# Nanobody design against the RNA-binding protein KhpA

The target was the RNA-binding protein KhpA from Mesoaciditogaceae, possibly a single domain of it.

Target sequence: MDLKEPLEFFIKSVSKEPQLVKISEKFEGKKVIYEIFVSEEDIGQIIGKDGRTIKSIDLILRSLKKGEGEFELKVIR

Starting nanobody (VHH) sequence: QVQLVESGGGVVQAGGSLRLSCAASGSIYRINTMAWYRQAPGNVRRLVAAIRAGDGSTNYEDSVRGRFTISRDNAENTVSLQMNSLKPEDTAIYYCNVDFIIASPRLTYTSWGQGTQVTVSS

Computed backbone of the complex, before any changes:
């Protein structure tokens, strides 16, 4: 159910400056918004070409959740 | 690399008007929402007005409703805030905020401007 740790792991894994990665949670009713903070240099890297990197992370996280609850990912600059 | 360029801040007397502008450039992603926030000294940053790119719907903080108008220009990816009947209480740093869709509404990228000072003197 809580995806903060897996998300942080994946974001750090693709970051040049993993020590600057921070994940925050916001709640909108039953939905969790994961706010992803990274260095400015890493924003392009974690999103990836045509959004492919962040889309892959999203897909993996949805598999881990097994349909429990709603969440969204928001990259913060 | 997304760049947000804010303009239009300054010093104005109570009852006066200012128009803030924010131009978004460098993004290949569609804009979802554009907004203005403000932060007075010692306070948290708070939403002033927002406009959705899809249907143009707007949302305003109660204290500015009827005095401020948010608008956007799709062709230039520019959001503006027309501020009329300004009060000393409107004094704050105003920040542009743009929310972009990366691939779907659940995968977004948000950027903030540097802020522009608005000072309303009595």
């Amino acid at each position: 159910m809580d995806l903060k740790e897996p998300l942080e792991f994946f974001i750090k894994s693709v970051s040049k400056e993993p020590q600057l990665v921070k994940i925050s949670e916001k709640f909108e009713g039953k939905k969790v918004i994961y706010e992803i903070f990274v260095s400015e240099e890493d924003i392009g890297q974690i999103i990836g070409k045509d959004g492919r990197t962040i889309k892959s992370i999203d897909l993996i996280l949805r598999s881990l959740k097994k349909g429990e609850g709603e969440f969204e990912l928001k990259v913060i600059r | 690399q997304v760049q947000l360029v804010e303009s239009g801040g300054g010093v104005v007397q109570a009852g006066g008007s200012l128009r803030l502008s924010c131009a978004a450039s460098g993004s290949i992603y569609r804009i979802n929402t554009m907004a203005w926030y403000r932060q007075a000294p010692g306070n948290v940053r708070r939403l002033v007005a927002a406009i959705r790119a899809g249907d143009g719907s707007t949302n305003y903080e109660d204290s500015v409703r009827g005095r401020f108008t948010i608008s956007r220009d799709n062709a230039e990816n520019t959001v503006s805030l027309q501020m009329n009947s300004l009060k000393p209480e409107d004094t704050a740093i105003y920040y542009c905020n743009v929310d972009f869709i990366i691939a779907s509404p659940r995968l977004t990228y948000t950027s903030w401007g540097q802020g522009t000072q608005v000072t309303v003197s009595s």

All structures and binding outcomes described here came from computation, not from measurement.

## CDR3 along the target's strand and helices

The first variant, L107G in the binder's CDR3 (numbered sequentially along each chain), was less likely to bind than the starting design, by the model. The leucine had rested against the target's helix residues K55 and D58 and its strand residue L73, bridging two parts of the fold. With glycine, the model could not place the binder confidently. Glycine has no side chain to fill that space and also loosens the backbone, and either effect may have contributed.

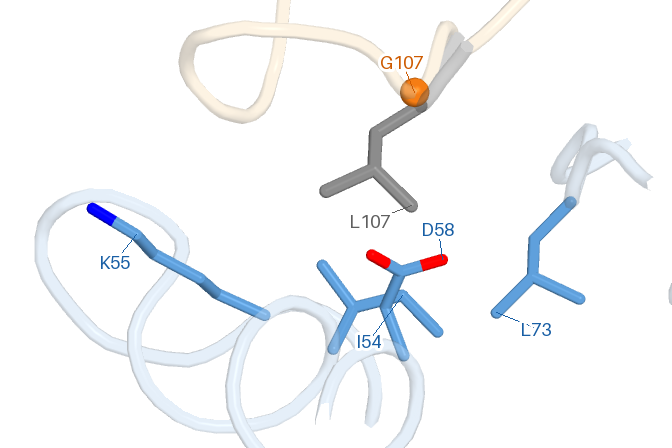
The binder's L107G swap beside target I54, K55, D58 and L73, with the old side chain in gray, the new residue in orange and the target's residues in blue. Only one of the repeated predictions is pictured each time, with dashes for its possible hydrogen bonds; the description keeps to bonds found in a majority of the models.

Y109D, again made from the starting design, lowered the predicted likelihood of binding. The binder's tyrosine had covered a nonpolar patch formed by target I43, I47 and V75, and also touched R77. The aspartate variant had no reliable docking position. A short, charged side chain prefers water to such a surface, and any attraction to R77 apparently did not make up for the missing ring.

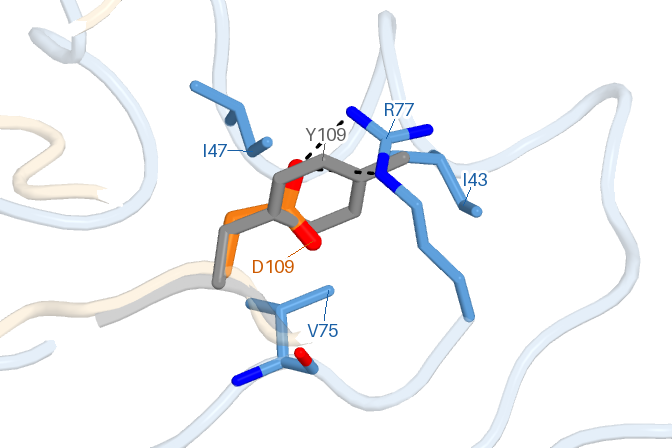
Y109D on the binder, shown with target I43, I47, V75 and R77.

The model rated T108N less likely to bind. The binder's T108 had formed backbone hydrogen bonds with target L73 and V75, as neighbouring strands do in a β-sheet. Asparagine has the same backbone groups, yet the arrangement of the complex became uncertain. One plausible reason is that threonine, branched at its β-carbon, favors an extended strand more than asparagine does.

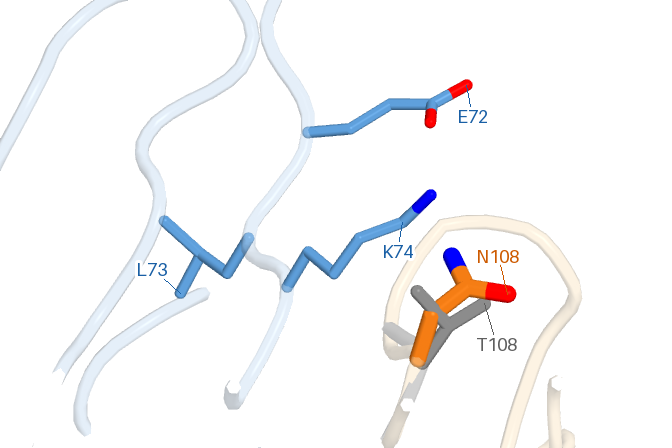
The T108N swap next to target E72, L73 and K74.

With R106P, binding became less likely in the model. The binder's arginine had made a salt bridge with target D58 and lain against E72 and the like-charged R62, while its backbone hydrogen-bonded to that of L73. No dependable pose emerged for the variant. Proline lacks an amide hydrogen and restricts the backbone, so it may have disturbed this end of the strand pairing as well as removing the arginine's contacts.

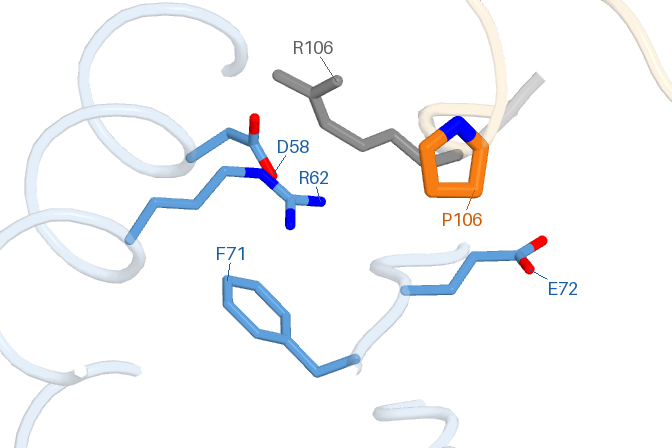
R106P with target D58, R62, F71 and E72 around it.

Y109S came out less likely to bind than the starting design, according to the model. The tyrosine's contacts with target I43, I47, V75 and R77 gave way to a complex too uncertain to interpret. Serine keeps a hydroxyl and adds no charge, which suggests that the patch needed the bulk and nonpolar surface of the ring.

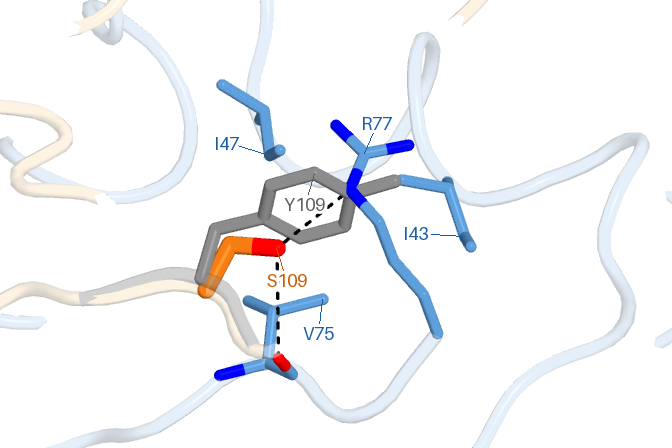
The Y109S swap among target I43, I47, V75 and R77.

Y109H also reduced the modelled chance of binding. Where tyrosine had spanned the target patch from I43 and I47 to V75 and R77, histidine left the binder without a clear placement. Its ring is aromatic but smaller and more polar. Together, the three swaps at this position pointed to a need for a large, mostly hydrophobic side chain, and the starting design remained the best so far.

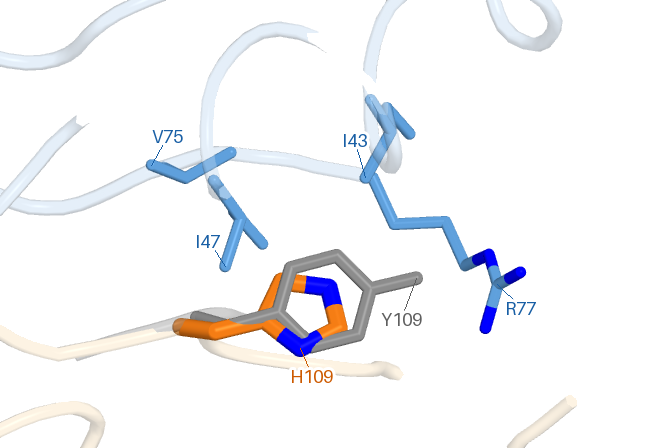
Y109H, drawn with target I43, I47, V75 and R77.

## The base and middle of the CDR3 strand

S111N made the binder more likely to bind, by the model, and became the best design so far. Serine had only rested against target R77, whereas asparagine kept that contact and added a hydrogen bond to it. The longer amide side chain probably reached a partner that the short hydroxyl could not. Elsewhere, the binder's L107 gained contact with target I54 and lost it with D58, so a shift toward nonpolar packing may also have helped. N111 was carried forward.

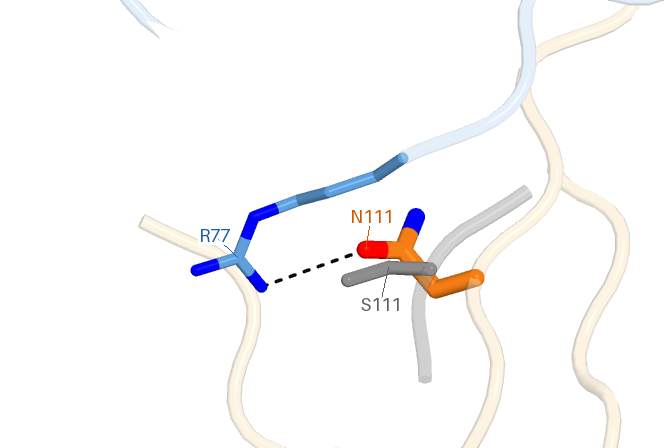
The binder's S111N swap beside target R77.

T108D, made on the S111N design, was predicted to be far less likely to bind. In that design, the binder's T108 had a hydrogen bond to target K74 in addition to its backbone bonds with L73 and V75. Aspartate might seem a natural partner for the lysine, but the model found no convincing complex. Like asparagine, aspartate is a poor strand former, so both swaps at this position fitted the idea that backbone preference mattered here.

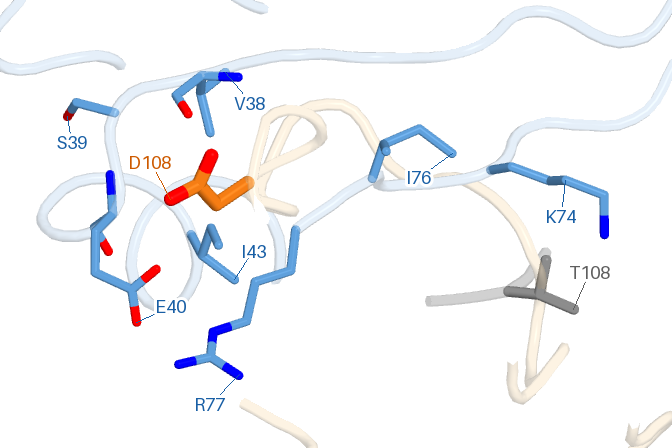
T108D laid onto the earlier design's pose, with target residues including E40, I43, K74, I76 and R77.

For L107R, the computed likelihood of binding fell sharply. In the best design so far, the leucine sat against target I54, K55 and L73, and the arginine variant could not be docked with confidence. The swap would have put a long, positively charged side chain beside two hydrophobic residues and a lysine, probably a mismatch in both size and charge.

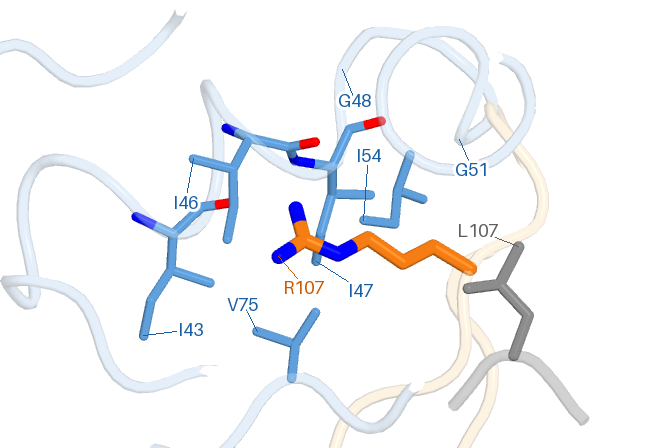
L107R superimposed on the earlier design's pose, near target I43, I46, I47, I54 and V75.

The model judged L107P much less likely to bind as well. No trustworthy contacts replaced those of the leucine with target I54, K55 and L73. Proline is nonpolar, but it has less reach than leucine and could distort the backbone between binder residues 106 and 108, both paired with the target strand. Along with glycine and arginine, it suggested that this site needed hydrophobic bulk on a regular extended backbone.

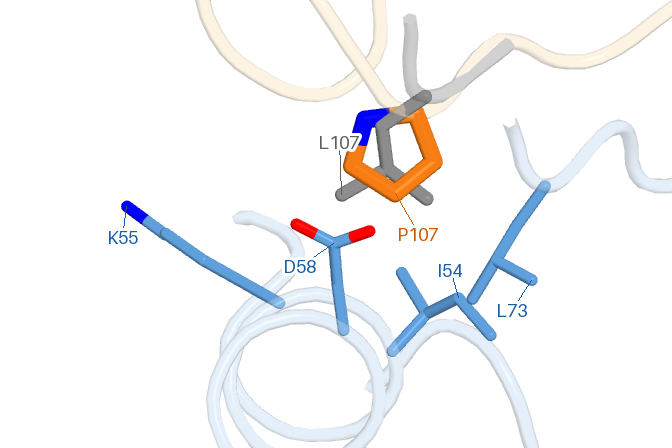
The L107P swap facing target I54, K55, D58 and L73.

N111F was less likely to bind than the best design so far, in the model's estimate. Phenylalanine still lay against target R77 but lost the asparagine's hydrogen bond, and the binder's L107 regained contact with target D58. Aromatic rings often pair well with arginine, yet here the polar bond appeared to be worth more than a larger surface. N111 stayed.

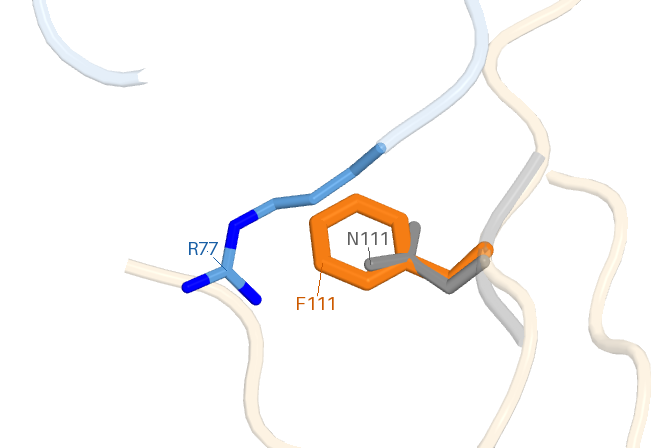
N111F on the binder, alongside target R77.

## The CDR3 tip and the facing helices

S104R left the binder far less likely to bind, by the model. The serine had made no consistent contact with the target, and the variant's position was unresolved, so the contacts did not explain this result. A bulky cation might have been repelled by target R62 or altered the turn of the loop, but both ideas are conjecture.

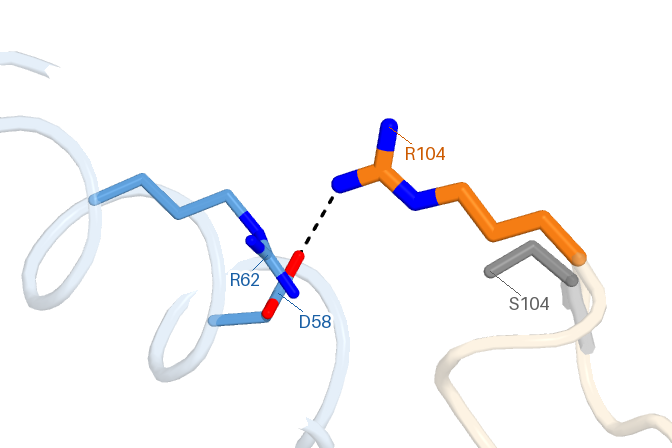
The S104R swap, shown with target D58 and R62.

Predicted binding became much less likely with I102T. The binder's isoleucine had nestled against target I47 and I54, both hydrophobic helix residues, and with threonine the model reached no firm placement. Threonine keeps the β-branched shape but is shorter and carries a hydroxyl. The loss of nonpolar surface against those two isoleucines was therefore the likeliest cause.

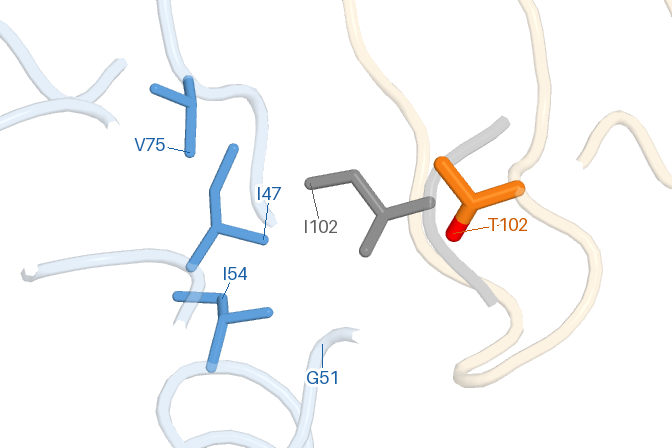
I102T near target I47, G51, I54 and V75.

R106K raised the modelled likelihood of binding and joined S111N in the best design so far. Arginine had formed a salt bridge with target D58, but it had also held its positive charge close to target R62. Lysine gave up both interactions while keeping the contact with E72 and the backbone hydrogen bond to L73, and the binder's L107 touched target D58 again. Relief of the repulsion may have outweighed the lost salt bridge. Unlike proline at this position, lysine left the backbone free to pair as before.

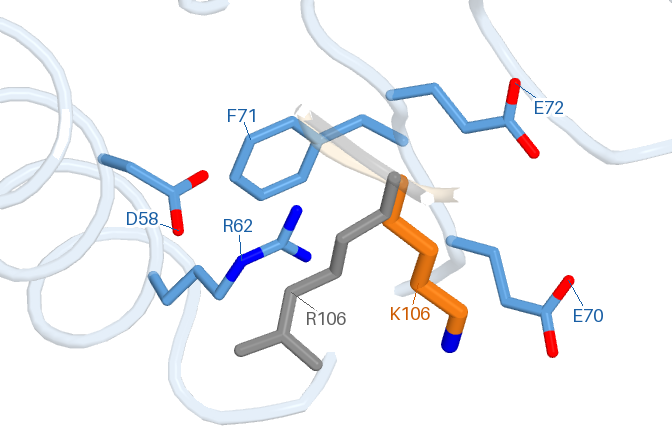
The R106K swap with target D58, R62, E70, F71 and E72.

## The strand pairing from target L73 to R77

T108P, made on the R106K+S111N design, was far less likely to bind according to the model. Threonine had supplied backbone hydrogen bonds to target L73 and V75 and a further bond to K74, while the proline variant yielded no credible bound structure. Proline cannot donate a backbone hydrogen bond, so it probably broke the pairing at its centre. All three replacements tried for T108 were weaker strand formers than threonine.

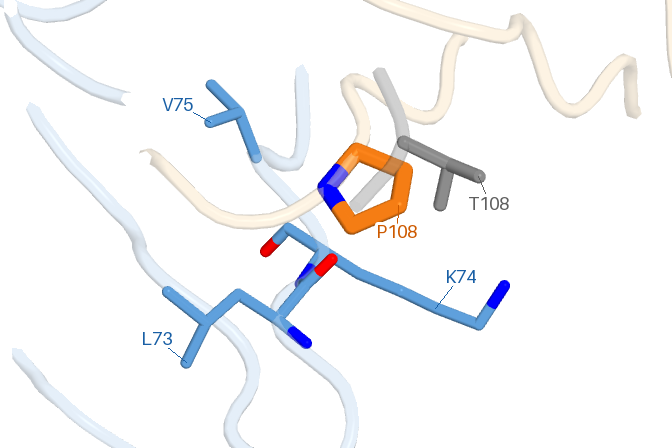
T108P placed on the earlier design's pose, beside target L73, K74 and V75.

By the model, N111T made binding less likely. Threonine stayed in contact with target R77 but did not reproduce the asparagine's hydrogen bond. The binder's Q1 picked up a hydrogen bond to R77, while its T108 lost the one to target K74. Serine, phenylalanine and threonine had now all touched R77 without bonding to it, which supported that bond as the source of asparagine's advantage.

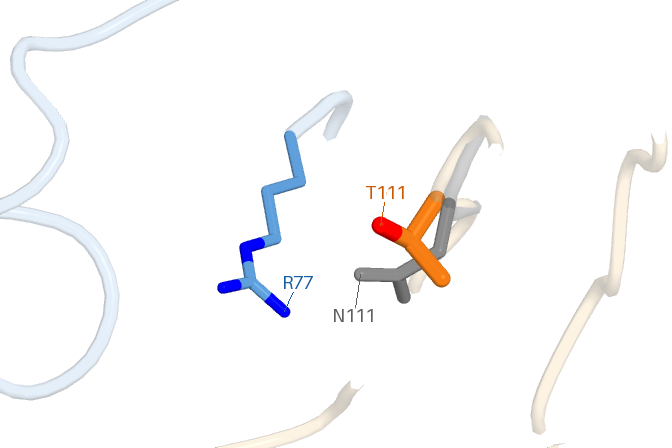
The N111T swap next to target R77.

T110L was more likely to bind, by the model, and was kept. In the preceding design, the binder's T110 had engaged the target only through backbone hydrogen bonds with V75 and R77. Leucine preserved those and added packing against target I76. The gain plausibly came from covering this hydrophobic side chain without disturbing the strand pairing, so threonine was replaceable here in a way that it had not been at position 108.

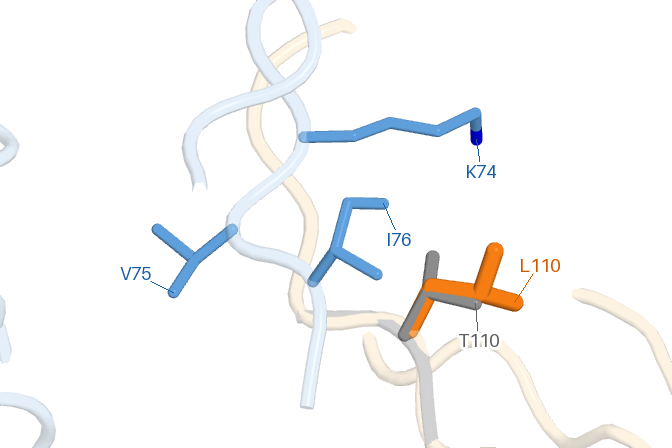
T110L on the binder, with target K74, V75 and I76.

## The whole interface

The best design overall was R106K+T110L+S111N, which the model found far more likely to bind than the starting nanobody.

Final sequence: QVQLVESGGGVVQAGGSLRLSCAASGSIYRINTMAWYRQAPGNVRRLVAAIRAGDGSTNYEDSVRGRFTISRDNAENTVSLQMNSLKPEDTAIYYCNVDFIIASPKLTYLNWGQGTQVTVSS

Its interface was predicted with confidence. Binder K106, T108, L110 and the framework residue W112 paired backbone to backbone with the target strand from L73 to R77. K106 again touched target R62, though without the close approach of like charges seen for arginine. Around this core, the binder retained the D99 salt bridge to target K74, the A103 contact with K55 and the V2 backbone hydrogen bond to R77.

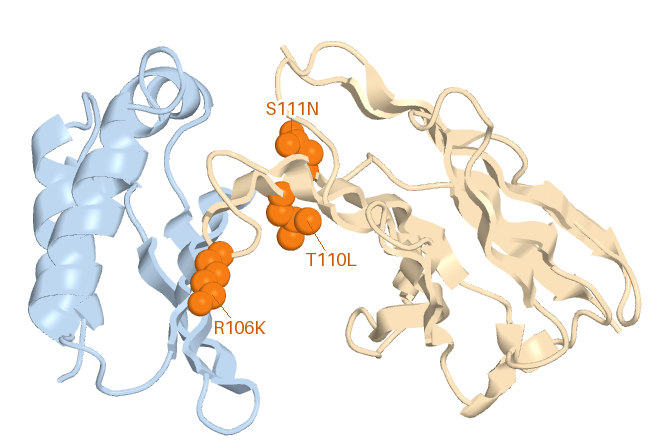
The whole final complex, with the target in pale blue, the binder in pale orange and the changed side chains K106, L110 and N111 as orange spheres.

## What KhpA wants from a binder

The predictions favored a CDR3 that lay as an extra strand along target L73 to R77 and covered the neighbouring nonpolar surfaces. That meant a good strand former such as threonine at binder position 108, and substantial hydrophobic side chains nearby: I102 against target I47 and I54, L107 between I54 and L73, Y109 over I43, I47 and V75, and L110 on I76. At the ends of the strand, the model preferred lysine to arginine at binder position 106, near target R62, and an asparagine at 111 that could hydrogen-bond to target R77.

The predictions disfavored proline at binder positions 106 to 108, asparagine or aspartate at 108, glycine or arginine at 107, and smaller, more polar residues at 102 and 109. They also disfavored arginine at 104, although the serine there had no lasting target contact. The site carries several charged residues, yet no swap that introduced a new charge improved predicted binding.